Interviewer: What stands out on this target's surface?

Designer: A helix lysine, flanked by a glutamate and bordered by greasy residues. The target is a putative quinol monooxygenase from Nocardia, and the binder is a nanobody. Every structure and every verdict here comes from computation, not from an experiment, so real binding remains unknown.

Interviewer: Which sequences do we start from?

Designer: Both are numbered sequentially along the chain.

Target: MSGIHHGPGSIHCLQAPHPVFGSRRDGIGEDRTFDEGVSVPYAVIARYRVAPEDTAVVRAALEKMRTHTLREPGNLLYILHTDPADPAIFTIYEQYADESGFEAHKNTPHFAEHILGTIFPRLTERVVSFGSVLD

Starting nanobody: QVQLVESGGGSVQAGGSLRLSCAASGVTSAIDLMGWFRQAPGKQREFVAAIWVGSGNTYYADSVKGRFTITRDNAKNTMYLQMDSLKPEDTAVYYCNAALYSPKSSNNDYWGQGTQVTVSS

Predicted starting complex, target first:
């Protein structure tokens, strides 16, 4: 599990100065196996290209997306990138607890407002890839 | 690998109705989202309505809510936009869009060539 926490180091995120795992299920050291259907995080990698004049408006929409998406129960992370050589190319790396988390994300009002309403009309290229996170 | 063909555009007086169709062909099983966008002369292309292929959930731009209805016929791979209570401000070229969420395509986004809708006072 990527109990990510984040600073320049490793773990993360997120909460108390560091999480306390003792006696909890995924606190590790636990021998029980969950069922065979235990899902790993579901990753989504989106690459958007826009015209140079649309870069600022698309960036602003993505920042609003990030704010709302990080509040979704199923989202684990949402990281925005630009291409170092071309600020009109954006990459968004996303993780969800499972695929149903991403399905829920696509049905949110902020997805409709920002992705469909602001970003899609301005895209000249869109590529989306998916992954199951490897341990 | 997806082709989209719009039809149903035309001229109508304000208050009238039109129904647009968008027929999808090719490798359509990977389409996840279909939608309508429109562009009036000299303006930015804007979102109108979308429908998720799997769930059937729909979304509408505020400017068309209550007047437009998007539906899809799964058997025909065809999406429709019923446009009622049309206003002169609805005059535009309407484009069908299909978005794929598939890692096998170098382009996950397909557009039709557009159909003109003209609404007269």
């Amino acid at each position: 599990m990527s109990g990510i926490h984040h600073g320049p180091g490793s773990i993360h995120c997120l909460q108390a100065p560091h999480p306390v795992f003792g006696s909890r299920r995924d606190g590790i050291g636990e021998d029980r196996t969950f069922d065979e259907g235990v899902s790993v995080p579901y990753a989504v990698i989106a690459r958007y290209r826009v015209a140079p004049e649309d870069t600022a408006v698309v960036r602003a929409a993505l920042e609003k997306m990030r704010t709302h998406t990080l509040r979704e129960p199923g989202n684990l992370l949402y990281i925005l990138h630009t291409d170092p050589a071309d600020p009109a190319i954006f990459t968004i790396y996303e993780q969800y607890a499972d695929e149903s988390g991403f399905e829920a994300h696509k049905n949110t009002p902020h997805f409709a407002e920002h992705i469909l309403g602001t970003i899609f009309p301005r895209l000249t290229e869109r590529v989306v890839s998916f992954g199951s996170v490897l341990d | 690998q997806v082709q989209l063909v719009e039809s149903g555009g035309g001229s109508v007086q304000a208050g009238g109705s039109l129904r647009l169709s968008c027929a999808a062909s090719g490798v359509t099983s990977a389409i996840d989202l279909m939608g309508w966008f429109r562009q009036a002369p000299g303006k930015q292309r804007e979102f109108v309505a979308a429908i998720w292929v799997g769930s059937g959930n729909t979304y509408y731009a505020d400017s068309v809510k209550g007047r437009f209805t998007i539906t899809r016929d799964n058997a025909k791979n065809t999406m429709y936009l019923q446009m009622d209570s049309l206003k002169p401000e609805d005059t535009a070229v309407y484009y069908c869009n299909a978005a794929l969420y598939s890692p096998k395509s170098s382009n996950n986004d397909y557009w039709g060539q557009g159909t003109q809708v003209t609404v007269s006072s």

The lysine is target Lys106. In the starting model, binder Asp32 forms a salt bridge with it, despite sitting near target Glu103. Binder Trp52 and Tyr101 pack on it too. Tyr101 also reaches target Phe102, Val128 and Phe130 and hydrogen-bonds to target Arg126. Binder Leu33, Phe37 and Phe47 cover target Leu116 and Phe120 nearby.

Interviewer: The first step pairs Ala99Asp with Ser102Trp, both in CDR3. What happens?

Designer: The pair is strongly disfavored by the calculation, so the starting design remains the parent sequence. Ala99 lies at the margin of target Phe120 and Arg126, and Ser102 near Val128 and Phe130. Neither new side chain is placed reliably, so the contacts cannot say which replacement hurts.

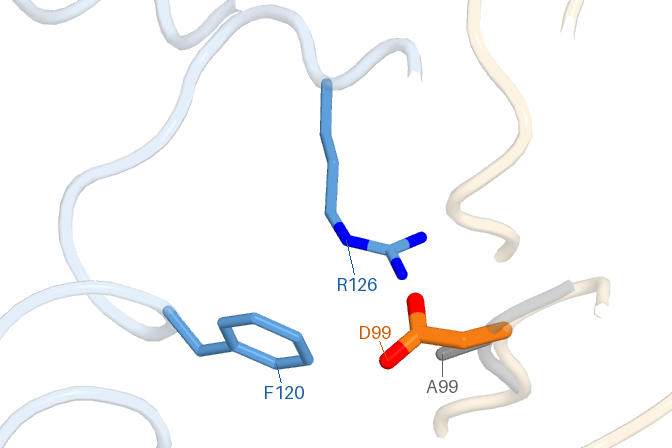
Binder Ala99Asp, laid onto the earlier design's pose, with the old side chain gray, the new one orange and target Phe120 and Arg126 blue. Only one of the repeated predictions is pictured each time, with dashes for its possible hydrogen bonds; some don't hold up in repeat predictions, and the text doesn't count them.

Interviewer: Next come Asp32Gln in CDR1 and Tyr101Leu in CDR3, together.

Designer: This step is disfavored by the calculation, and the parent sequence stands. Asp32 gives up its salt bridge with target Lys106, and Tyr101 its broad packing and its hydrogen bond to Arg126. No dependable contacts replace them. Presumably losing charge and aromatic surface matters, but the two effects are not separated.

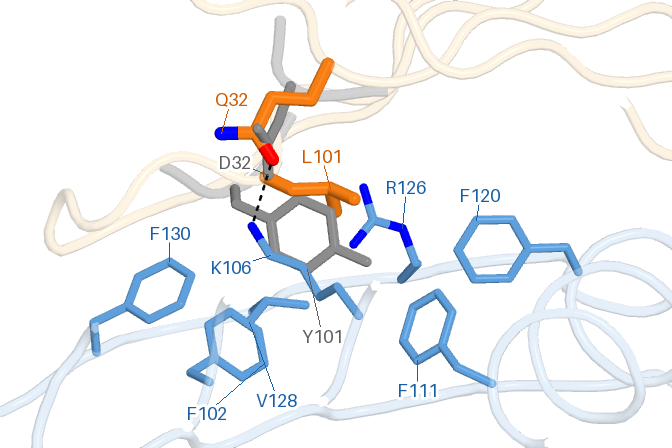
Binder Tyr101Leu and Asp32Gln, with target Phe102, Lys106, Phe111, Phe120, Arg126, Val128 and Phe130.

Interviewer: What about Leu33Trp, a larger greasy residue in CDR1?

Designer: The calculation is neutral on it, so the parent sequence is kept. Leu33 packs on target Leu116; Trp33 does the same and adds Phe120, while binder Asp109 now packs on Arg126. The extra contact brings no predicted gain, perhaps because leucine already meets the need for a nonpolar group.

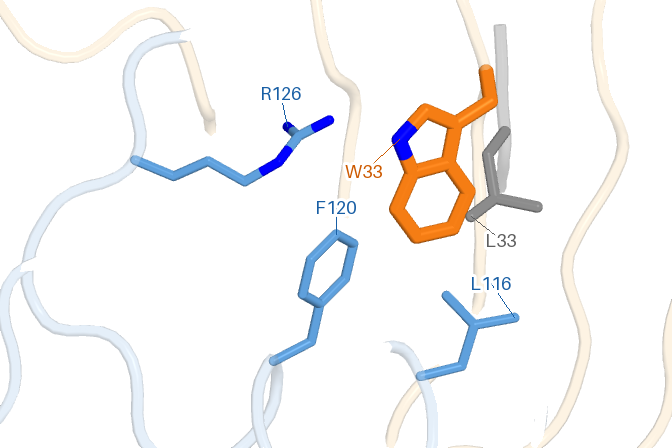
Binder Leu33Trp beside target Leu116, Phe120 and Arg126.

Interviewer: Tyr101Leu returns, now with Asn57Ser in CDR2. Does the new partner help?

Designer: No, the combination is strongly disfavored by the calculation and is not carried forward. Asn57 starts with a hydrogen bond to target Asn107, and Tyr101 with its wide set of contacts; neither replacement has a trustworthy position. Leucine cannot supply tyrosine's hydroxyl or ring, a plausible part of the problem, though Asn57Ser may contribute.

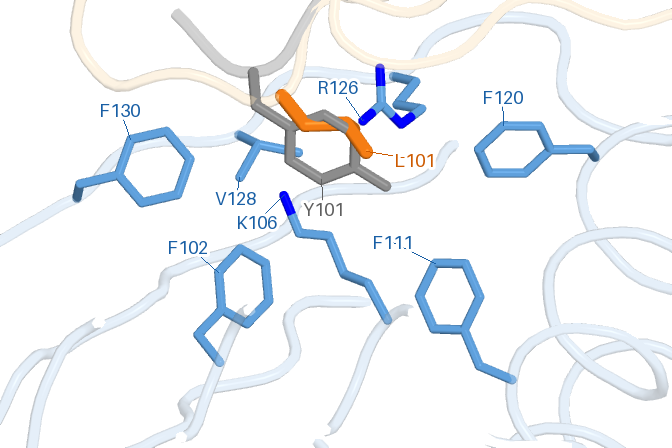
Binder Tyr101Leu, laid onto the earlier design's pose, near target Phe102, Lys106, Phe111, Phe120, Arg126, Val128 and Phe130.

Interviewer: Asn108Asp in CDR3 is a single replacement of similar size. How does it fare?

Designer: It is disfavored by the calculation; the parent sequence does not change. Asn108 hydrogen-bonds through its backbone to target Arg126 and through its side chain to the backbone of Val128. With Asp108, neither contact is modelled with confidence. One inference is that, in this loop, a neutral amide suits the spot better than a negative charge.

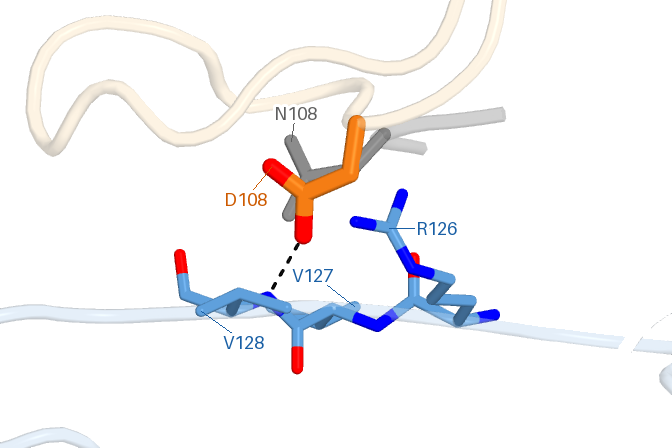
Binder Asn108Asp with target Arg126, Val127 and Val128.

Interviewer: Then Trp52Arg in CDR2, which puts a positive charge near target Lys106.

Designer: Despite that, it is strongly favored by the calculation and becomes the new parent sequence. Trp52 packs on target Lys106 and Phe111. Arg52 still packs on Lys106 and adds a hydrogen bond to its backbone, while binder Tyr59 now hydrogen-bonds to Asn107. The polar contact probably outweighs the nearby like charge.

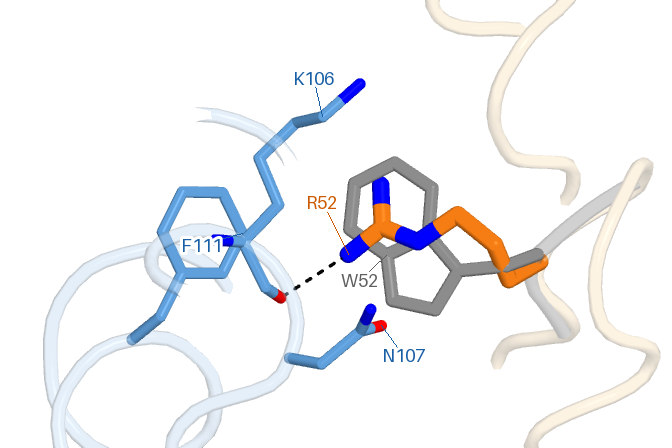
Binder Trp52Arg facing target Lys106, Asn107 and Phe111.

Interviewer: On that background, Asn108Glu is tried. Is a longer acid any better?

Designer: It is strongly disfavored by the calculation, so Asn108 is retained. Glu108 keeps a backbone hydrogen bond to target Arg126 and packing on Val127, but loses the side-chain hydrogen bond to the backbone of Val128. Binder Asp109 gains a salt bridge with Arg126, which evidently does not compensate in the prediction.

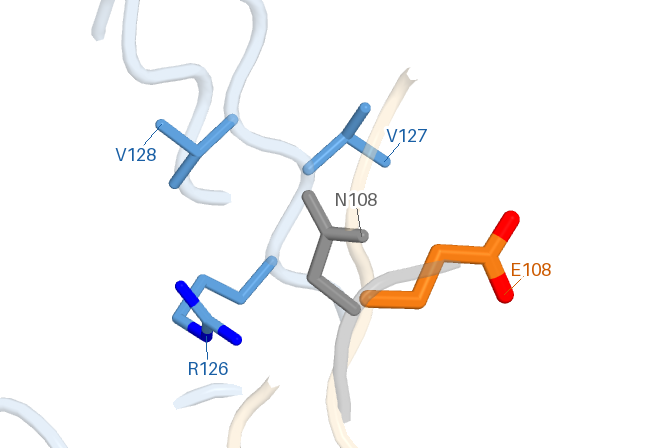
Binder Asn108Glu at target Arg126, Val127 and Val128.

Interviewer: Tyr101Pro comes alone. What does it say about position 101?

Designer: This one is strongly disfavored by the calculation, and the parent sequence holds. Tyr101 packs on target Phe102, Lys106, Arg126, Val128 and Phe130 and hydrogen-bonds to Arg126. Pro101 has no reliable placement. As a single replacement, it shows that the position matters; proline has neither an aromatic ring nor a polar side chain to offer.

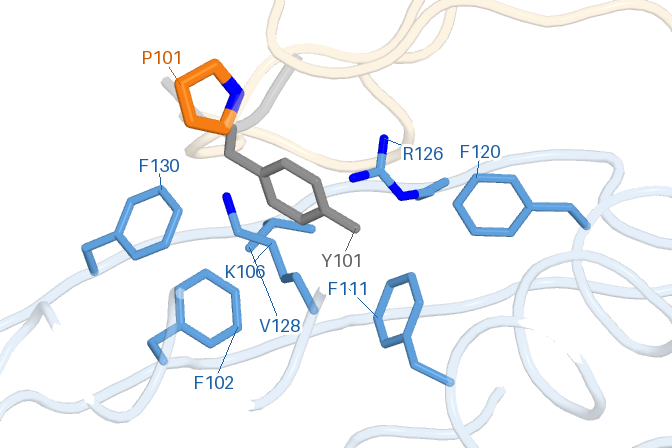
Binder Tyr101Pro, laid onto the earlier design's pose, with target Phe102, Lys106, Phe111, Phe120, Arg126, Val128 and Phe130.

Interviewer: And next door, Leu100Trp?

Designer: Again the replacement is strongly disfavored by the calculation and is dropped. Leu100 touches target Arg126 only through a backbone hydrogen bond, and Trp100 has no confident contacts. Since the original side chain makes no listed contact, the contacts explain little; the bulk of tryptophan may disturb the loop.

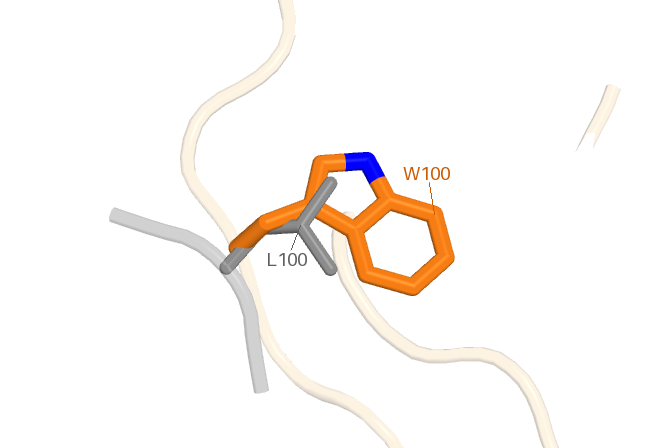
Binder Leu100Trp, with no target residue close enough to be drawn.

Interviewer: Asp32Trp and Asp109Glu are made together. What is the verdict?

Designer: Strongly disfavored by the calculation, leaving the parent sequence as it is. Asp32 holds the salt bridge with target Lys106, and Asp109 packs on Arg126; both replacements lack a credible pose. Tryptophan cannot replace the negative charge facing Lys106, a likely cost, but Asp109Glu is not tested separately.

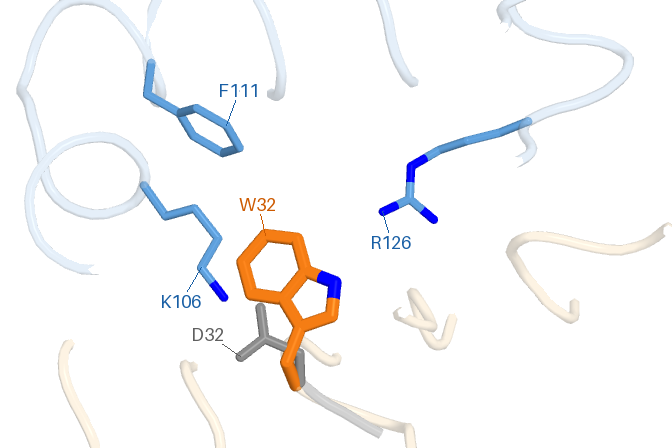
Binder Asp32Trp, laid onto the earlier design's pose, near target Lys106, Phe111 and Arg126.

Interviewer: Now Tyr101Asp is joined by Asp109Leu, so an acid leaves one position and appears at another.

Designer: The exchange is favored by the calculation, and it gives a new parent sequence. Asp101 trades tyrosine's packing for salt bridges with target Lys106 and Arg126. Leu109 packs on Phe120 and Leu123 as well as Arg126. Opposite charges and nonpolar packing plausibly suit these places, but the credit belongs to the pair.

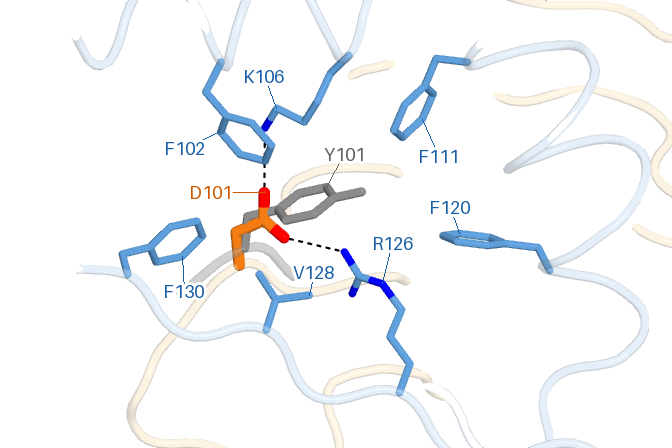
Binder Tyr101Asp among target Phe102, Lys106, Phe111, Phe120, Arg126, Val128 and Phe130.

Interviewer: With that loop in place, Asn108Glu is tried again.

Designer: It is still strongly disfavored by the calculation, and the parent sequence keeps Asn108. That asparagine has backbone hydrogen bonds to target Arg126, a side-chain one to the backbone of Val128, and packing on Val127. Glu108 retains only marginal contact with Arg126. A new hydrogen bond from binder Gln44 to target Asp54 does not rescue the prediction.

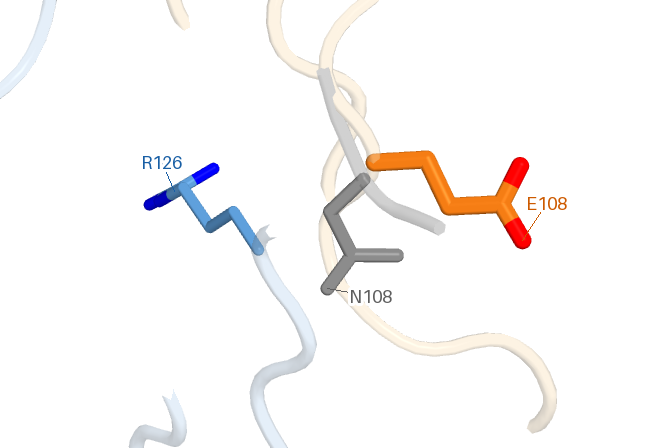
Binder Asn108Glu beside target Arg126, with the old binder laid onto the new pose.

Interviewer: What if Asn108Glu comes with Leu100Thr?

Designer: Together they are favored by the calculation and enter the parent sequence. Thr100 is only marginally in contact with target Arg126, and Glu108 keeps a backbone hydrogen bond to it. Elsewhere, binder Ser106 bonds backbone to backbone with Val128, the backbone of binder Asn107 bonds to Arg126, and Arg52 bonds to target Asn107. The neighbors seem to take over Asn108's role; Leu100Thr alone is untested.

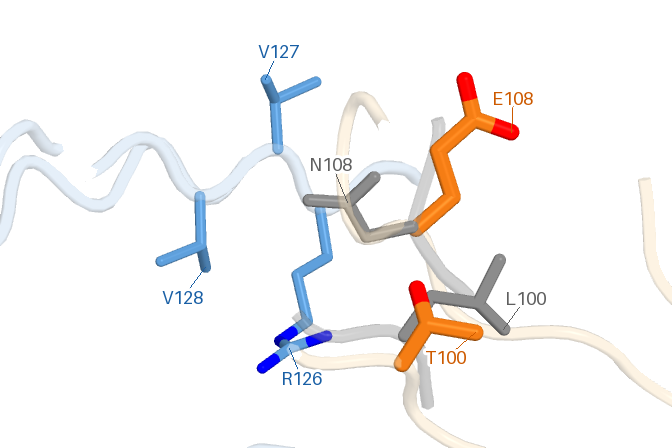
Binder Asn108Glu and Leu100Thr with target Arg126, Val127 and Val128.

Interviewer: Ala99Leu and Pro103Phe add greasy bulk to CDR3. Does the site accept it?

Designer: The calculation strongly disfavors the pair, so neither is kept. Ala99 packs on target Phe120, and Pro103 sits at the edge of Phe130. Neither larger side chain is confidently placed. Crowding is a reasonable suspicion, though the contacts cannot assign the blame.

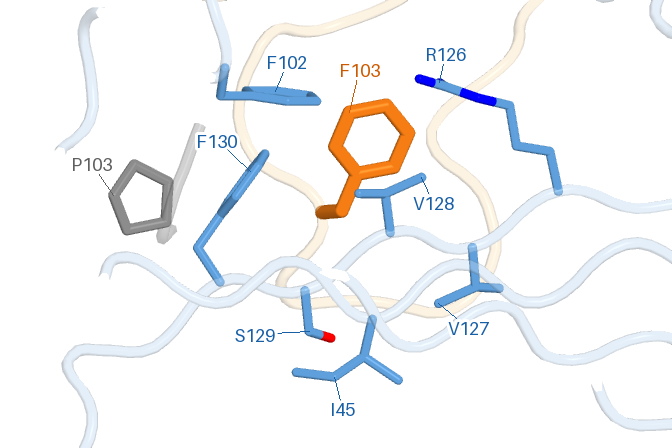
Binder Pro103Phe, laid onto the earlier design's pose, around target Ile45, Phe102, Arg126, Val127, Val128, Ser129 and Phe130.

Interviewer: Two arginines follow in CDR2: Ser55Arg and Tyr59Arg.

Designer: They are disfavored by the calculation, and the parent sequence is unchanged. Tyr59 hydrogen-bonds to target Asn107 and packs on Ala112 and Leu116. Arg59 bonds to the backbone of Asn107 and still packs on Ala112, but loses Leu116. Arg55 makes only slight contact with Glu103 and Asn107. Tyrosine's ring probably suits the nonpolar patch better, though the replacements are not separated.

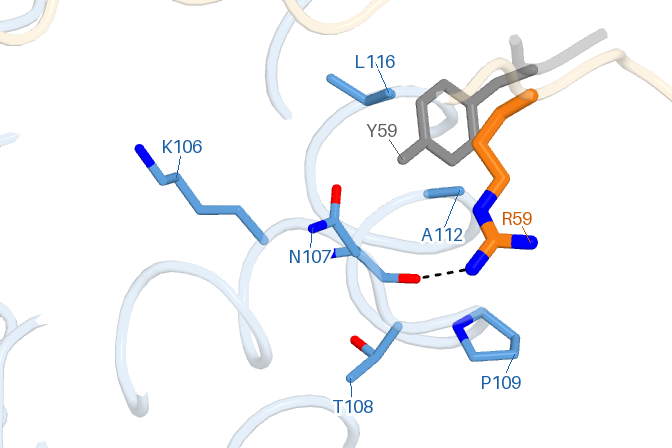
Binder Tyr59Arg near target Lys106, Asn107, Thr108, Pro109, Ala112 and Leu116.

Interviewer: And Ala99Arg, on its own?

Designer: It is strongly disfavored by the calculation and is rejected. Ala99 packs on target Phe120; Arg99 has no position the model supports. The likeliest reading is that this spot has little room for a long, charged side chain.

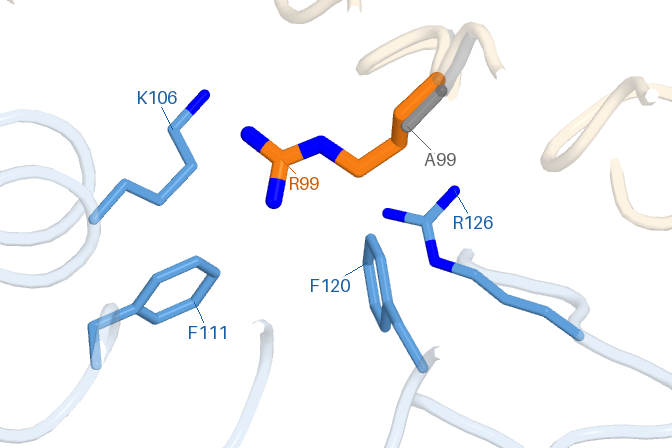
Binder Ala99Arg, laid onto the earlier design's pose, with target Lys106, Phe111, Phe120 and Arg126.

Interviewer: So which sequence comes out on top?

Designer: The one carrying Trp52Arg, Leu100Thr, Tyr101Asp, Asn108Glu and Asp109Leu, which is strongly favored by the calculation over the starting design.

Best design: QVQLVESGGGSVQAGGSLRLSCAASGVTSAIDLMGWFRQAPGKQREFVAAIRVGSGNTYYADSVKGRFTITRDNAKNTMYLQMDSLKPEDTAVYYCNAATDSPKSSNELYWGQGTQVTVSS

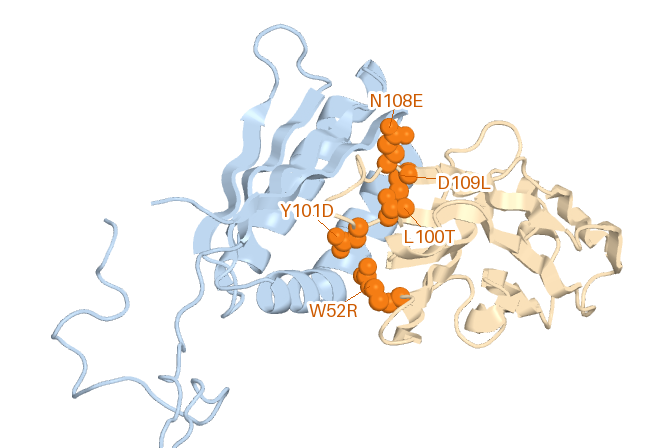
The whole complex, with the target pale blue, the binder pale orange and the side chains that differ from the start shown as orange spheres.

Interviewer: What does this target want from a binder?

Designer: The predictions favor acids facing target Lys106: Asp32 and Asp101 both form salt bridges with it in the best model. Tyrosine also serves at 101, whereas proline fails there, as does leucine in both pairings tried. At 52, arginine is preferred to tryptophan.

Around target Leu116 and Phe120, they favor nonpolar side chains: leucine or tryptophan at 33, phenylalanine at 37 and 47, and probably leucine at 109. Tyr59 is best kept, and so is small Ala99, since every larger replacement there does poorly, alone or paired.

Along the target strand holding Arg126 and Val128, the loop's backbone hydrogen bonds matter. Avoid tryptophan at 100, and avoid an acid at 108 unless the loop changes with it: glutamate is favored only alongside Thr100.